# Substitutions in a minibinder against a Pseudomonas ATP-binding protein

Target sequence: MLSWRNPVDFAKKEVGQVNIYLLLGSPGAGKSHYCSRNFTNVQVVSCDVIRESMFGSIRSYEIRQKVLQEIKNIVSGKVALRQDVVLDTTYFNELEARSFLFGFGGSVKVHAIYIATSLSDCLERNKMRATERVVSDEMVEMLYARISPPSDGERFESITIVN

Starting binder: NPSDYPRTLRLTPDNFDLAQMLAKQGPRSREELERLLRLARLWEAQAREAGDPEVARQLRDVVEDLEEMRRQ

Here is the predicted structure of the unmutated complex.
Amino acid sequence: MLSWRNPVDFAKKEVGQVNIYLLLGSPGAGKSHYCSRNFTNVQVVSCDVIRESMFGSIRSYEIRQKVLQEIKNIVSGKVALRQDVVLDTTYFNELEARSFLFGFGGSVKVHAIYIATSLSDCLERNKMRATERVVSDEMVEMLYARISPPSDGERFESITIVN
Amino acid sequence: NPSDYPRTLRLTPDNFDLAQMLAKQGPRSREELERLLRLARLWEAQAREAGDPEVARQLRDVVEDLEEMRRQ
Repeated sequence: MLSWRNPVDFAKKEVGQVNIYLLLGSPGAGKSHYCSRNFTNVQVVSCDVIRESMFGSIRSYEIRQKVLQEIKNIVSGKVALRQDVVLDTTYFNELEARSFLFGFGGSVKVHAIYIATSLSDCLERNKMRATERVVSDEMVEMLYARISPPSDGERFESITIVN
Repeated sequence: NPSDYPRTLRLTPDNFDLAQMLAKQGPRSREELERLLRLARLWEAQAREAGDPEVARQLRDVVEDLEEMRRQ
């Protein structure tokens, strides 16, 4: 009887409220690890999982655009069903991409979780990934430099920094 | 042969995808352009060695786009 411990803190706190949790961080920062420890799988929208499900190992710029659109469709569907959602993707690391998340109106609260792992740790963790998932050190550096840290000037309901 | 390269320099589906994305978005600095150009050239060569002419062609396109940007 006591094995059920899914906390209500990810459920709607007010009538009609939806929470979007945006994970920010470079490849190798630990976003997926953080998600696995803090959220249920059903809440998490992962670009890696979606891309694998839709296209397997096939890659192209067209496929990347389709995955991004599918992410947007899933988020919109979750909001329409008043279900909380967690975004485990790099697509929103840059400031310009975030406008989509802020377009749902006042009943939708967006929370930033910035996995602020150092560049040196990101590089080290990247090297320890499965061989097919390792990206180049220079790619990690370029993507790291492109992250827009969350700021009080944006419309985040909360900002959490994870080191 | 991909196993002949350090793990972080191998052409992988993820490295290929990211190279195309960054070239399409455009490098944000001369330094970023030069880094991406070196990687795209390396991975084009790996694709040719592996006998993958379509991936090699797409990486050739990335290289040519970056070289044109560098001339400007």

All structures and binding outcomes here are predictions from computed models, not measurements.

## The contact faces of the binder's first two helices

Round 1. I called Q20->K, in the binder's first helix, a loser for predicted binding. Glutamine had only grazed target S60 and Y61, and lysine did the same while also brushing E62. These faint contacts did not explain the loss, and the starting design remained the current lead.

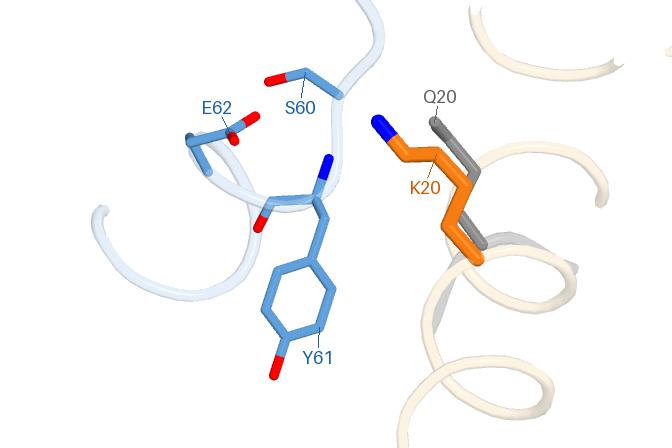
Q20->K beside target S60, Y61 and E62, with the old side chain gray, the new one orange and target residues blue. In every panel, a dashed line is a polar contact in that particular model; the text counts only contacts that most of the models share.

Round 2. If tested, L39->K was expected to come out far behind the current lead. This second-helix leucine had rested against target S136, and with lysine there the complex could not be modelled reliably. A charge may have been hard to accommodate where a hydrophobic side chain had sat.

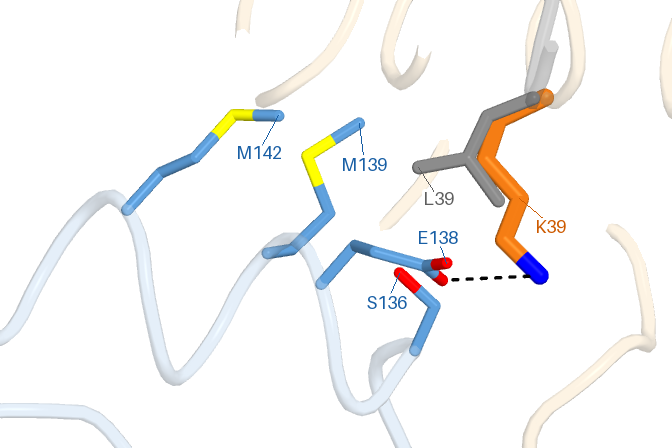
L39->K with target S136, E138, M139 and M142.

Round 3. For D17->E/Q20->E/Q25->E, all in the first helix, the binding prediction improved, and this became the current lead. Binder D17 had touched target R59 and formed a salt bridge with R64; the longer E17 kept both, added a bridge to R51 and packed against S60 and R64. Binder E20 settled against target Y61 and hydrogen-bonded to its backbone. Binder E25 traded a hydrogen bond to target R146 for a salt bridge, though it lay near the like-charged E94. Glutamates plausibly suited this arginine-rich surface, but no single substitution could be credited.

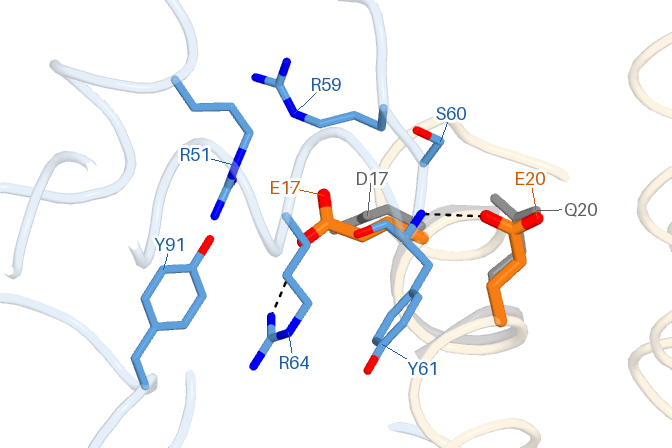
D17->E and Q20->E with target R51, R59, S60, Y61, R64 and Y91.

Round 4. L39->A greatly weakened predicted binding, leaving no dependable model of the complex. In the current lead, binder L39 only skimmed target S136, E138 and M142. Since neither lysine nor alanine could replace it, I inferred that its hydrophobic bulk might support the binder's own helix packing.

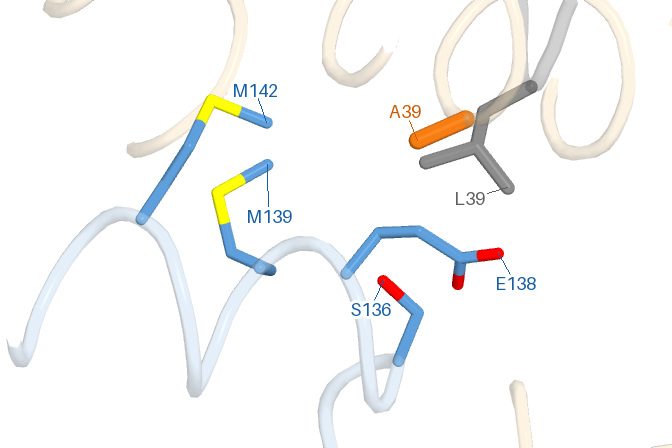
L39->A with target S136, E138, M139 and M142.

Round 5. I rated R7->N/N15->D/R35->D a heavy predicted loss, with no trustworthy pose. Binder R7, in the opening loop, had hydrogen-bonded to target T131 and the backbone of K127 and R129. Binder N15 had touched target V135 and bonded to the S136 backbone, while binder R35 had paired with target E138 and E141. Aspartate facing those glutamates probably invited repulsion, though the effects were inseparable.

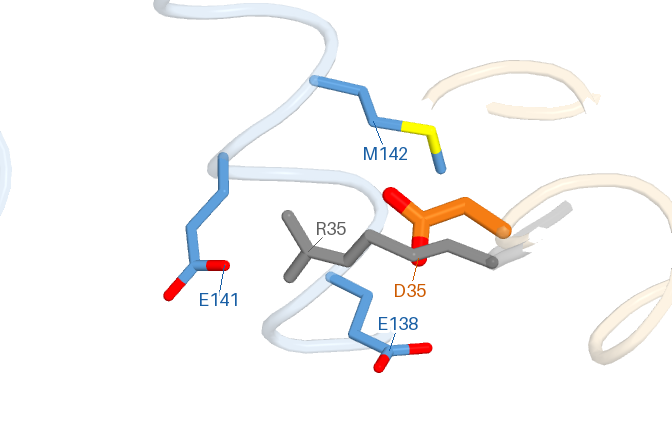
R35->D, laid onto the earlier design's pose, with target E138, E141 and M142.

## The edges of the interface

Round 6. N1->S/A19->V/E54->D was predicted to come out ahead, and became the current lead. Binder positions 1 and 54, at the N-terminus and in the third helix, had no steady target contact before or after. Binder V19, like the alanine, scarcely reached target M139. Elsewhere, binder R35 and L36 gained packing against target M142, and binder E25 lost its bridge to target R146. The substituted residues' own contacts did not account for the gain.

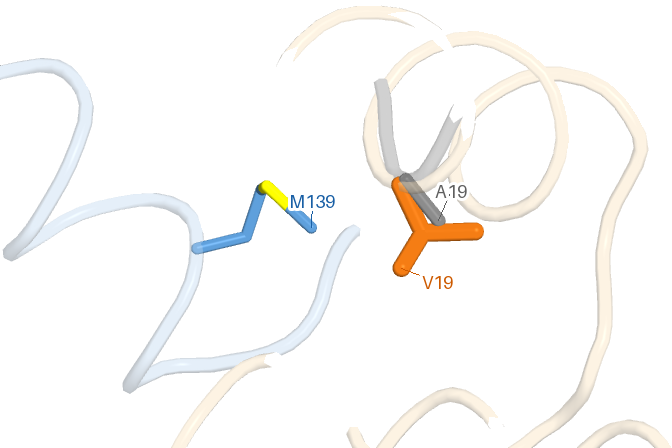
A19->V beside target M139.

Round 7. The computed binding call for R38->D, in the second helix, was weaker than for the current lead. Arginine had formed a salt bridge with target E138, whereas aspartate made no steady contact, and binder R35 also stopped packing against E138. This acidic spot appeared to prefer a long, positive partner.

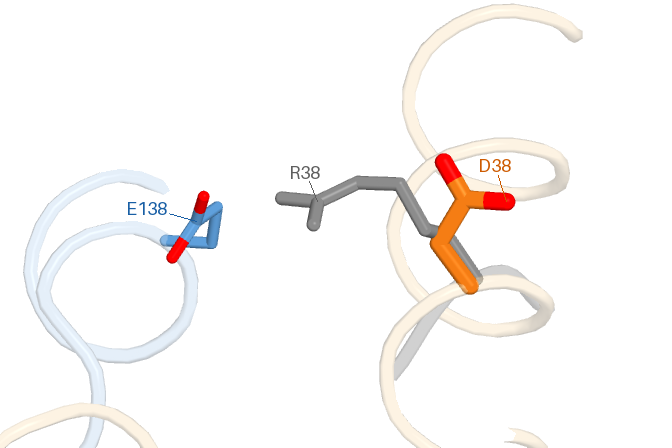
R38->D beside target E138.

Round 8. E17->Q/V19->P/R35->P sharply weakened predicted binding, and no convincing pose emerged. The substitutions removed the charges through which binder E17 had paired with target R51 and R64, and binder R35 with target E141. They also put proline, which lacks the amide hydrogen a helix needs, into both contact helices. Lost charges or distorted helices could each have been responsible.

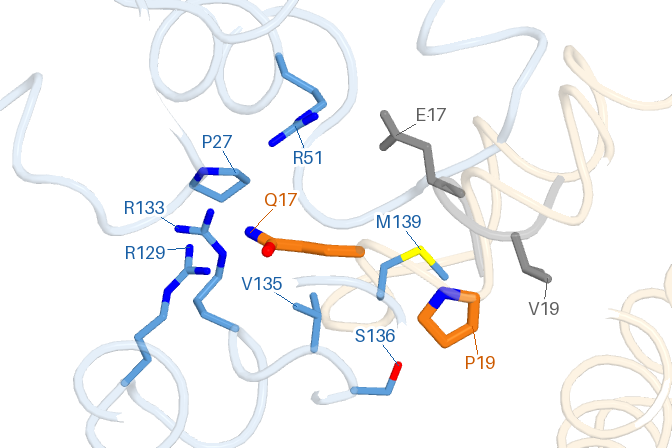
E17->Q and V19->P, laid onto the earlier design's pose, with target P27, R51, R129, R133, V135, S136 and M139.

## Along the first helix and its flanking loops

Round 9. I marked K24->S a loser for predicted binding. Both side chains touched target Y61, but with serine, binder F16 lost target S60 and binder E17 no longer packed against S60 or R64. New contacts elsewhere, including binder D14 with target R129, apparently did not compensate. Lysine's long aliphatic stem may have steadied the helix against the tyrosine.

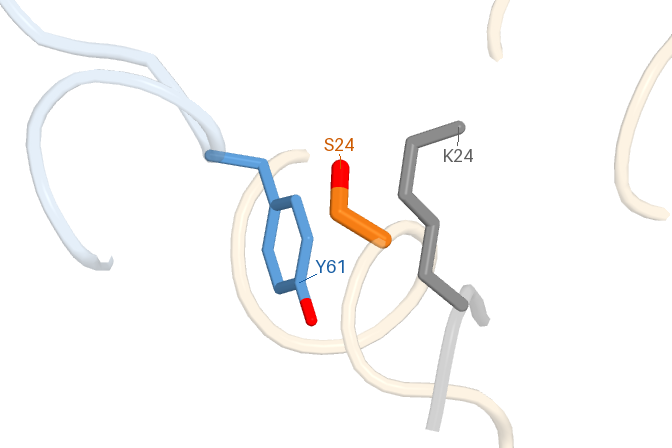
K24->S beside target Y61.

Round 10. T12->I/M21->S/L22->D was expected to fall far behind the current lead, and its placement on the target was uncertain. Binder T12, in the opening loop, had made only glancing contacts. Binder M21, however, had lain against target Y61 and R64, and binder L22 against target M139, M142 and R146. Putting a small polar residue and an acid into these packing sites was a likely, though unisolated, cause.

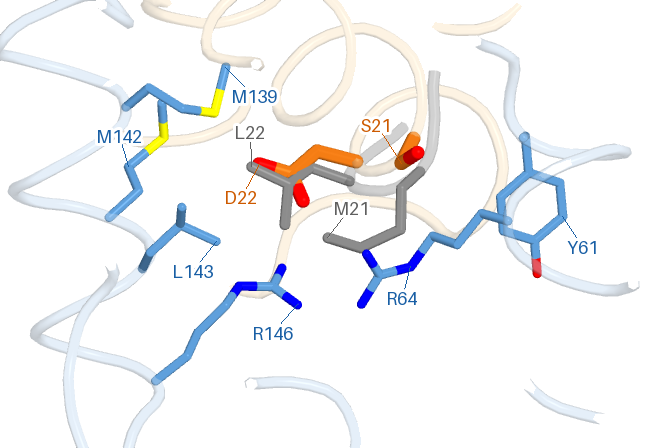
L22->D and M21->S, laid onto the earlier design's pose, with target Y61, R64, M139, M142, L143 and R146.

Round 11. For N15->L/L22->Q/R28->Y, the binding prediction was much weakened, again without a reliable pose. Leucine could not make a side-chain hydrogen bond to the target S136 backbone, and glutamine brought polarity to the target's methionine patch. Tyrosine could not reproduce the salt bridge from binder R28, in the loop after the first helix, to target E94. Any of these might have mattered.

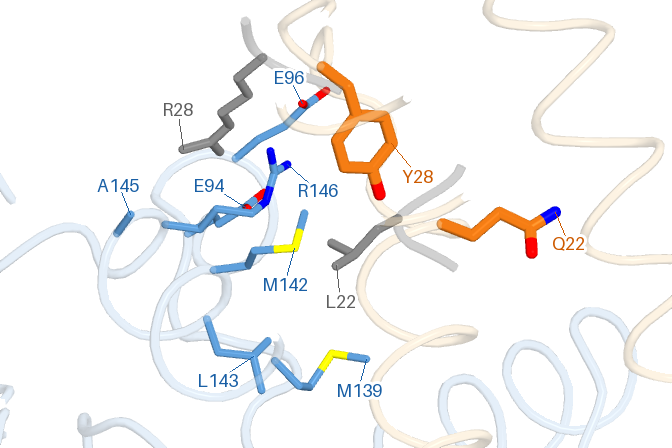
L22->Q and R28->Y with target E94, E96, M139, M142, L143, A145 and R146.

Round 12. D14->Q left predicted binding about unchanged, and the current lead kept its aspartate. That residue, early in the first helix, had formed salt bridges with target R59 and R133. Glutamine instead packed against target R59 and V135, while binder L22 reached target L143. The new packing may have offset the lost charge pairs.

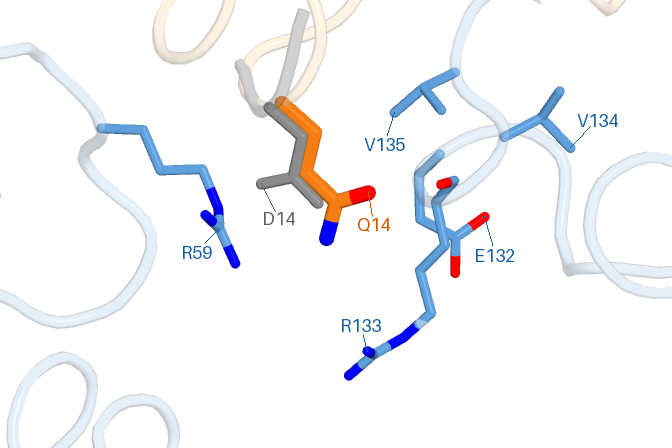
D14->Q with target R59, E132, R133, V134 and V135.

Round 13. I called E17->W a large loss for predicted binding. Glutamate had bridged target R51 and R64, while tryptophan lay against target P27, T90, M139 and L143 in a shifted pose. Binder P13 and D14 found new contacts, but binder R7 lost its hydrogen bonds to target K127, R129 and T131. The bulky, uncharged ring seemed to fit only by moving the binder off its polar anchors.

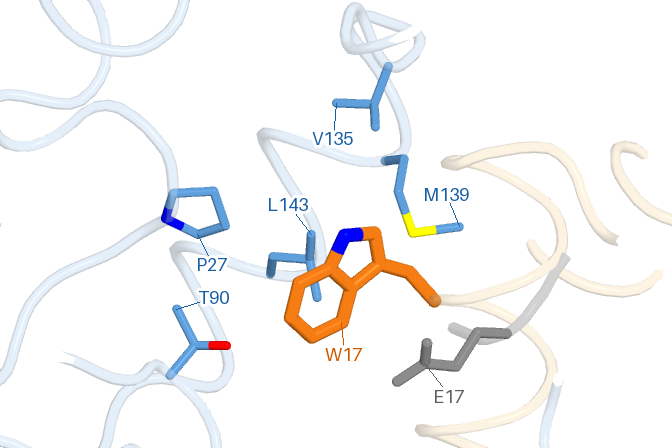
E17->W, with the old binder laid onto the new pose, beside target P27, T90, V135, M139 and L143.

Round 14. V19->A/E20->S/R28->N was predicted to finish far behind the current lead. Binder position 19 still hardly touched target M139. Binder S20 lost the backbone hydrogen bond and packing with target Y61, and binder N28 lost the bridge to target E94 and only grazed R146. The shorter side chains seemed unable to span these gaps, although their separate costs were unknown.

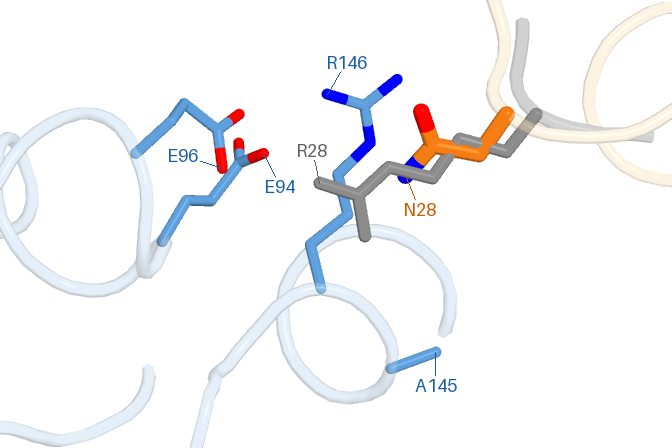
R28->N with target E94, E96, A145 and R146.

## The middle of the interface and the arginine-rich patch

Round 15. For L22->M, the computed binding call improved, and the substitution entered the current lead. Leucine had packed against target M139, M142 and R146; methionine kept these and added L143. Binder E25 also gained a hydrogen bond to target Y61 and no longer lay close to target E94. A flexible, unbranched hydrophobic chain probably fitted this patch better, though leucine had also reached L143 in some variants.

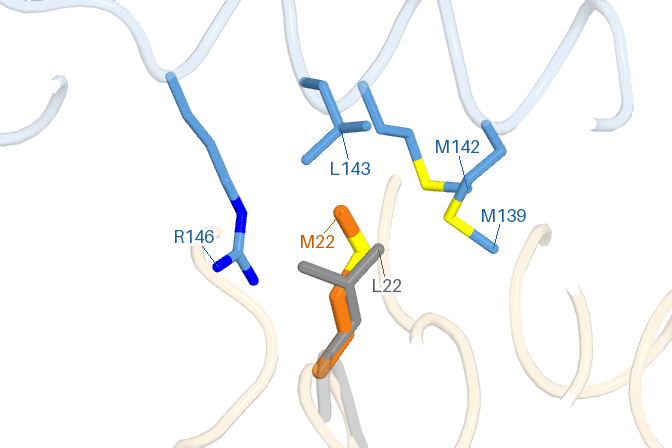
L22->M with target M139, M142, L143 and R146.

Round 16. E20->Q left predicted binding essentially level, so the current lead retained E20. Glutamine preserved both the packing on target Y61 and the hydrogen bond to its backbone. In this setting, reach and hydrogen bonding appeared to matter more than negative charge.

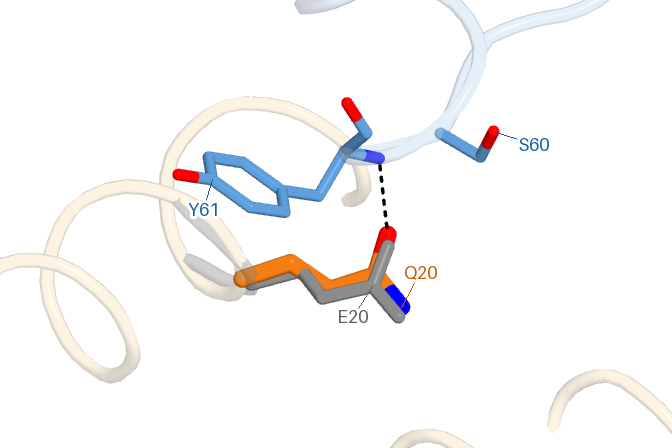
E20->Q with target S60 and Y61.

Round 17. I judged L18->D/E20->Q/M22->L a major predicted loss. Binder L18 had packed against target M139 and L143, and aspartate kept only M139. Binder positions 20 and 22 retained their contacts, while binder E25 left target Y61 for R146. E20->Q alone had been neutral, and reversing L22->M presumably cost something, but the size of the drop suggested a further penalty for placing a charge against hydrophobic residues.

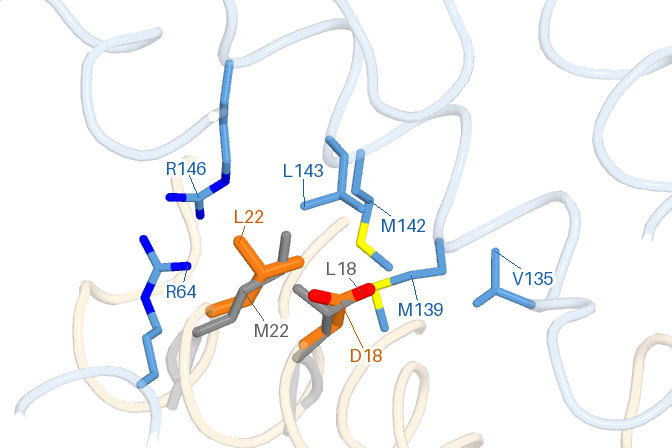
M22->L and L18->D with target R64, V135, M139, M142, L143 and R146.

Round 18. If tested, P13->F was expected to trail the current lead badly; no credible pose was found. Proline had sat against target R59 at the start of the binder's first helix. Phenylalanine may have been too large there, or the helix may have needed proline's rigidity.

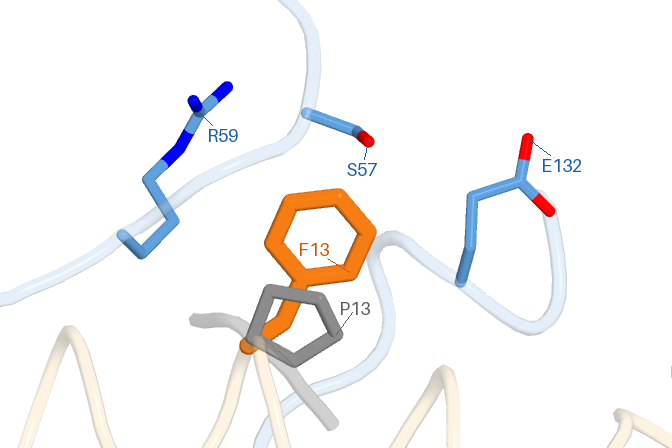
P13->F, laid onto the earlier design's pose, with target S57, R59 and E132.

Round 19. For R7->Q/E17->D/M21->F, predicted binding was weakened. Binder Q7 touched target V134 instead of hydrogen-bonding to K127, R129 and T131. Binder D17 kept the salt bridge to target R64 but lost those to R51 and R59, while binder F21 packed against target Y61 and R64 as methionine had. The lost polar contacts suggested that length mattered at positions 7 and 17, though neither was isolated.

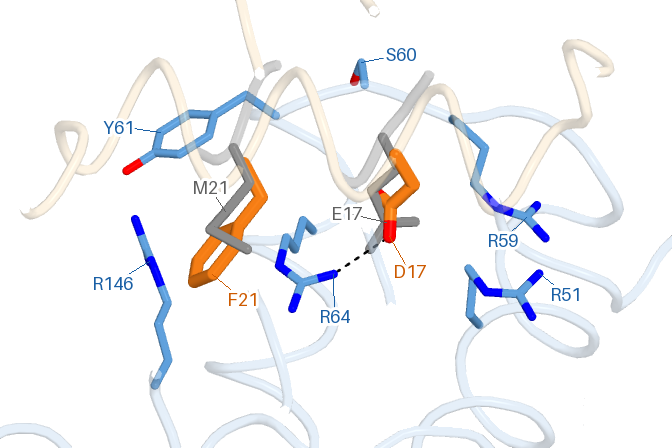
E17->D and M21->F with target R51, R59, S60, Y61, R64 and R146.

## What the predictions favored

The best design was the lead from round 15, carrying N1->S/D17->E/A19->V/Q20->E/L22->M/Q25->E/E54->D. Its interface was modelled with confidence, and it was predicted to bind far better than the start.

Final binder: SPSDYPRTLRLTPDNFELVEMMAKEGPRSREELERLLRLARLWEAQAREAGDPDVARQLRDVVEDLEEMRRQ

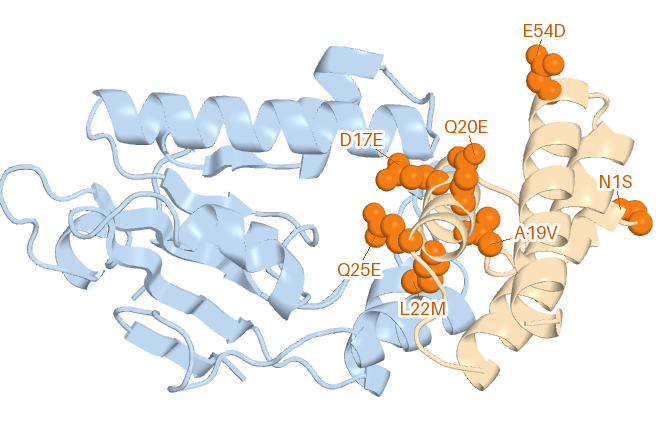
The whole final complex, with the target pale blue, the binder pale orange and side chains that differ from the start shown as orange spheres.

The predictions favored a first helix that met the target with both polar and hydrophobic side chains. Binder position 17 suited glutamate, which reached target R51, R59 and R64. Binder L18 and M22 covered the hydrophobic patch of target M139, M142 and L143, with methionine preferred over leucine at 22. Around target Y61, the models favored glutamate or glutamine at binder position 20, alongside M21, K24 and E25. Binder position 14 accepted aspartate or glutamine.

At the edges, the best design kept binder arginines: R7 at the target's K127–T131 stretch, R28 at target E94, and R35 and R38 at target E138 and E141. Of these, only R38 was changed alone. Binder P13 and L39 were worth keeping despite their modest contacts.

The predictions argued against bulky aromatics at binder positions 13 and 17, lysine at 20, serine at 24, and lysine or alanine at 39. They also disfavored acids facing target E138 and, on evidence from combined substitutions only, polar residues on the hydrophobic patch and new prolines within the helices.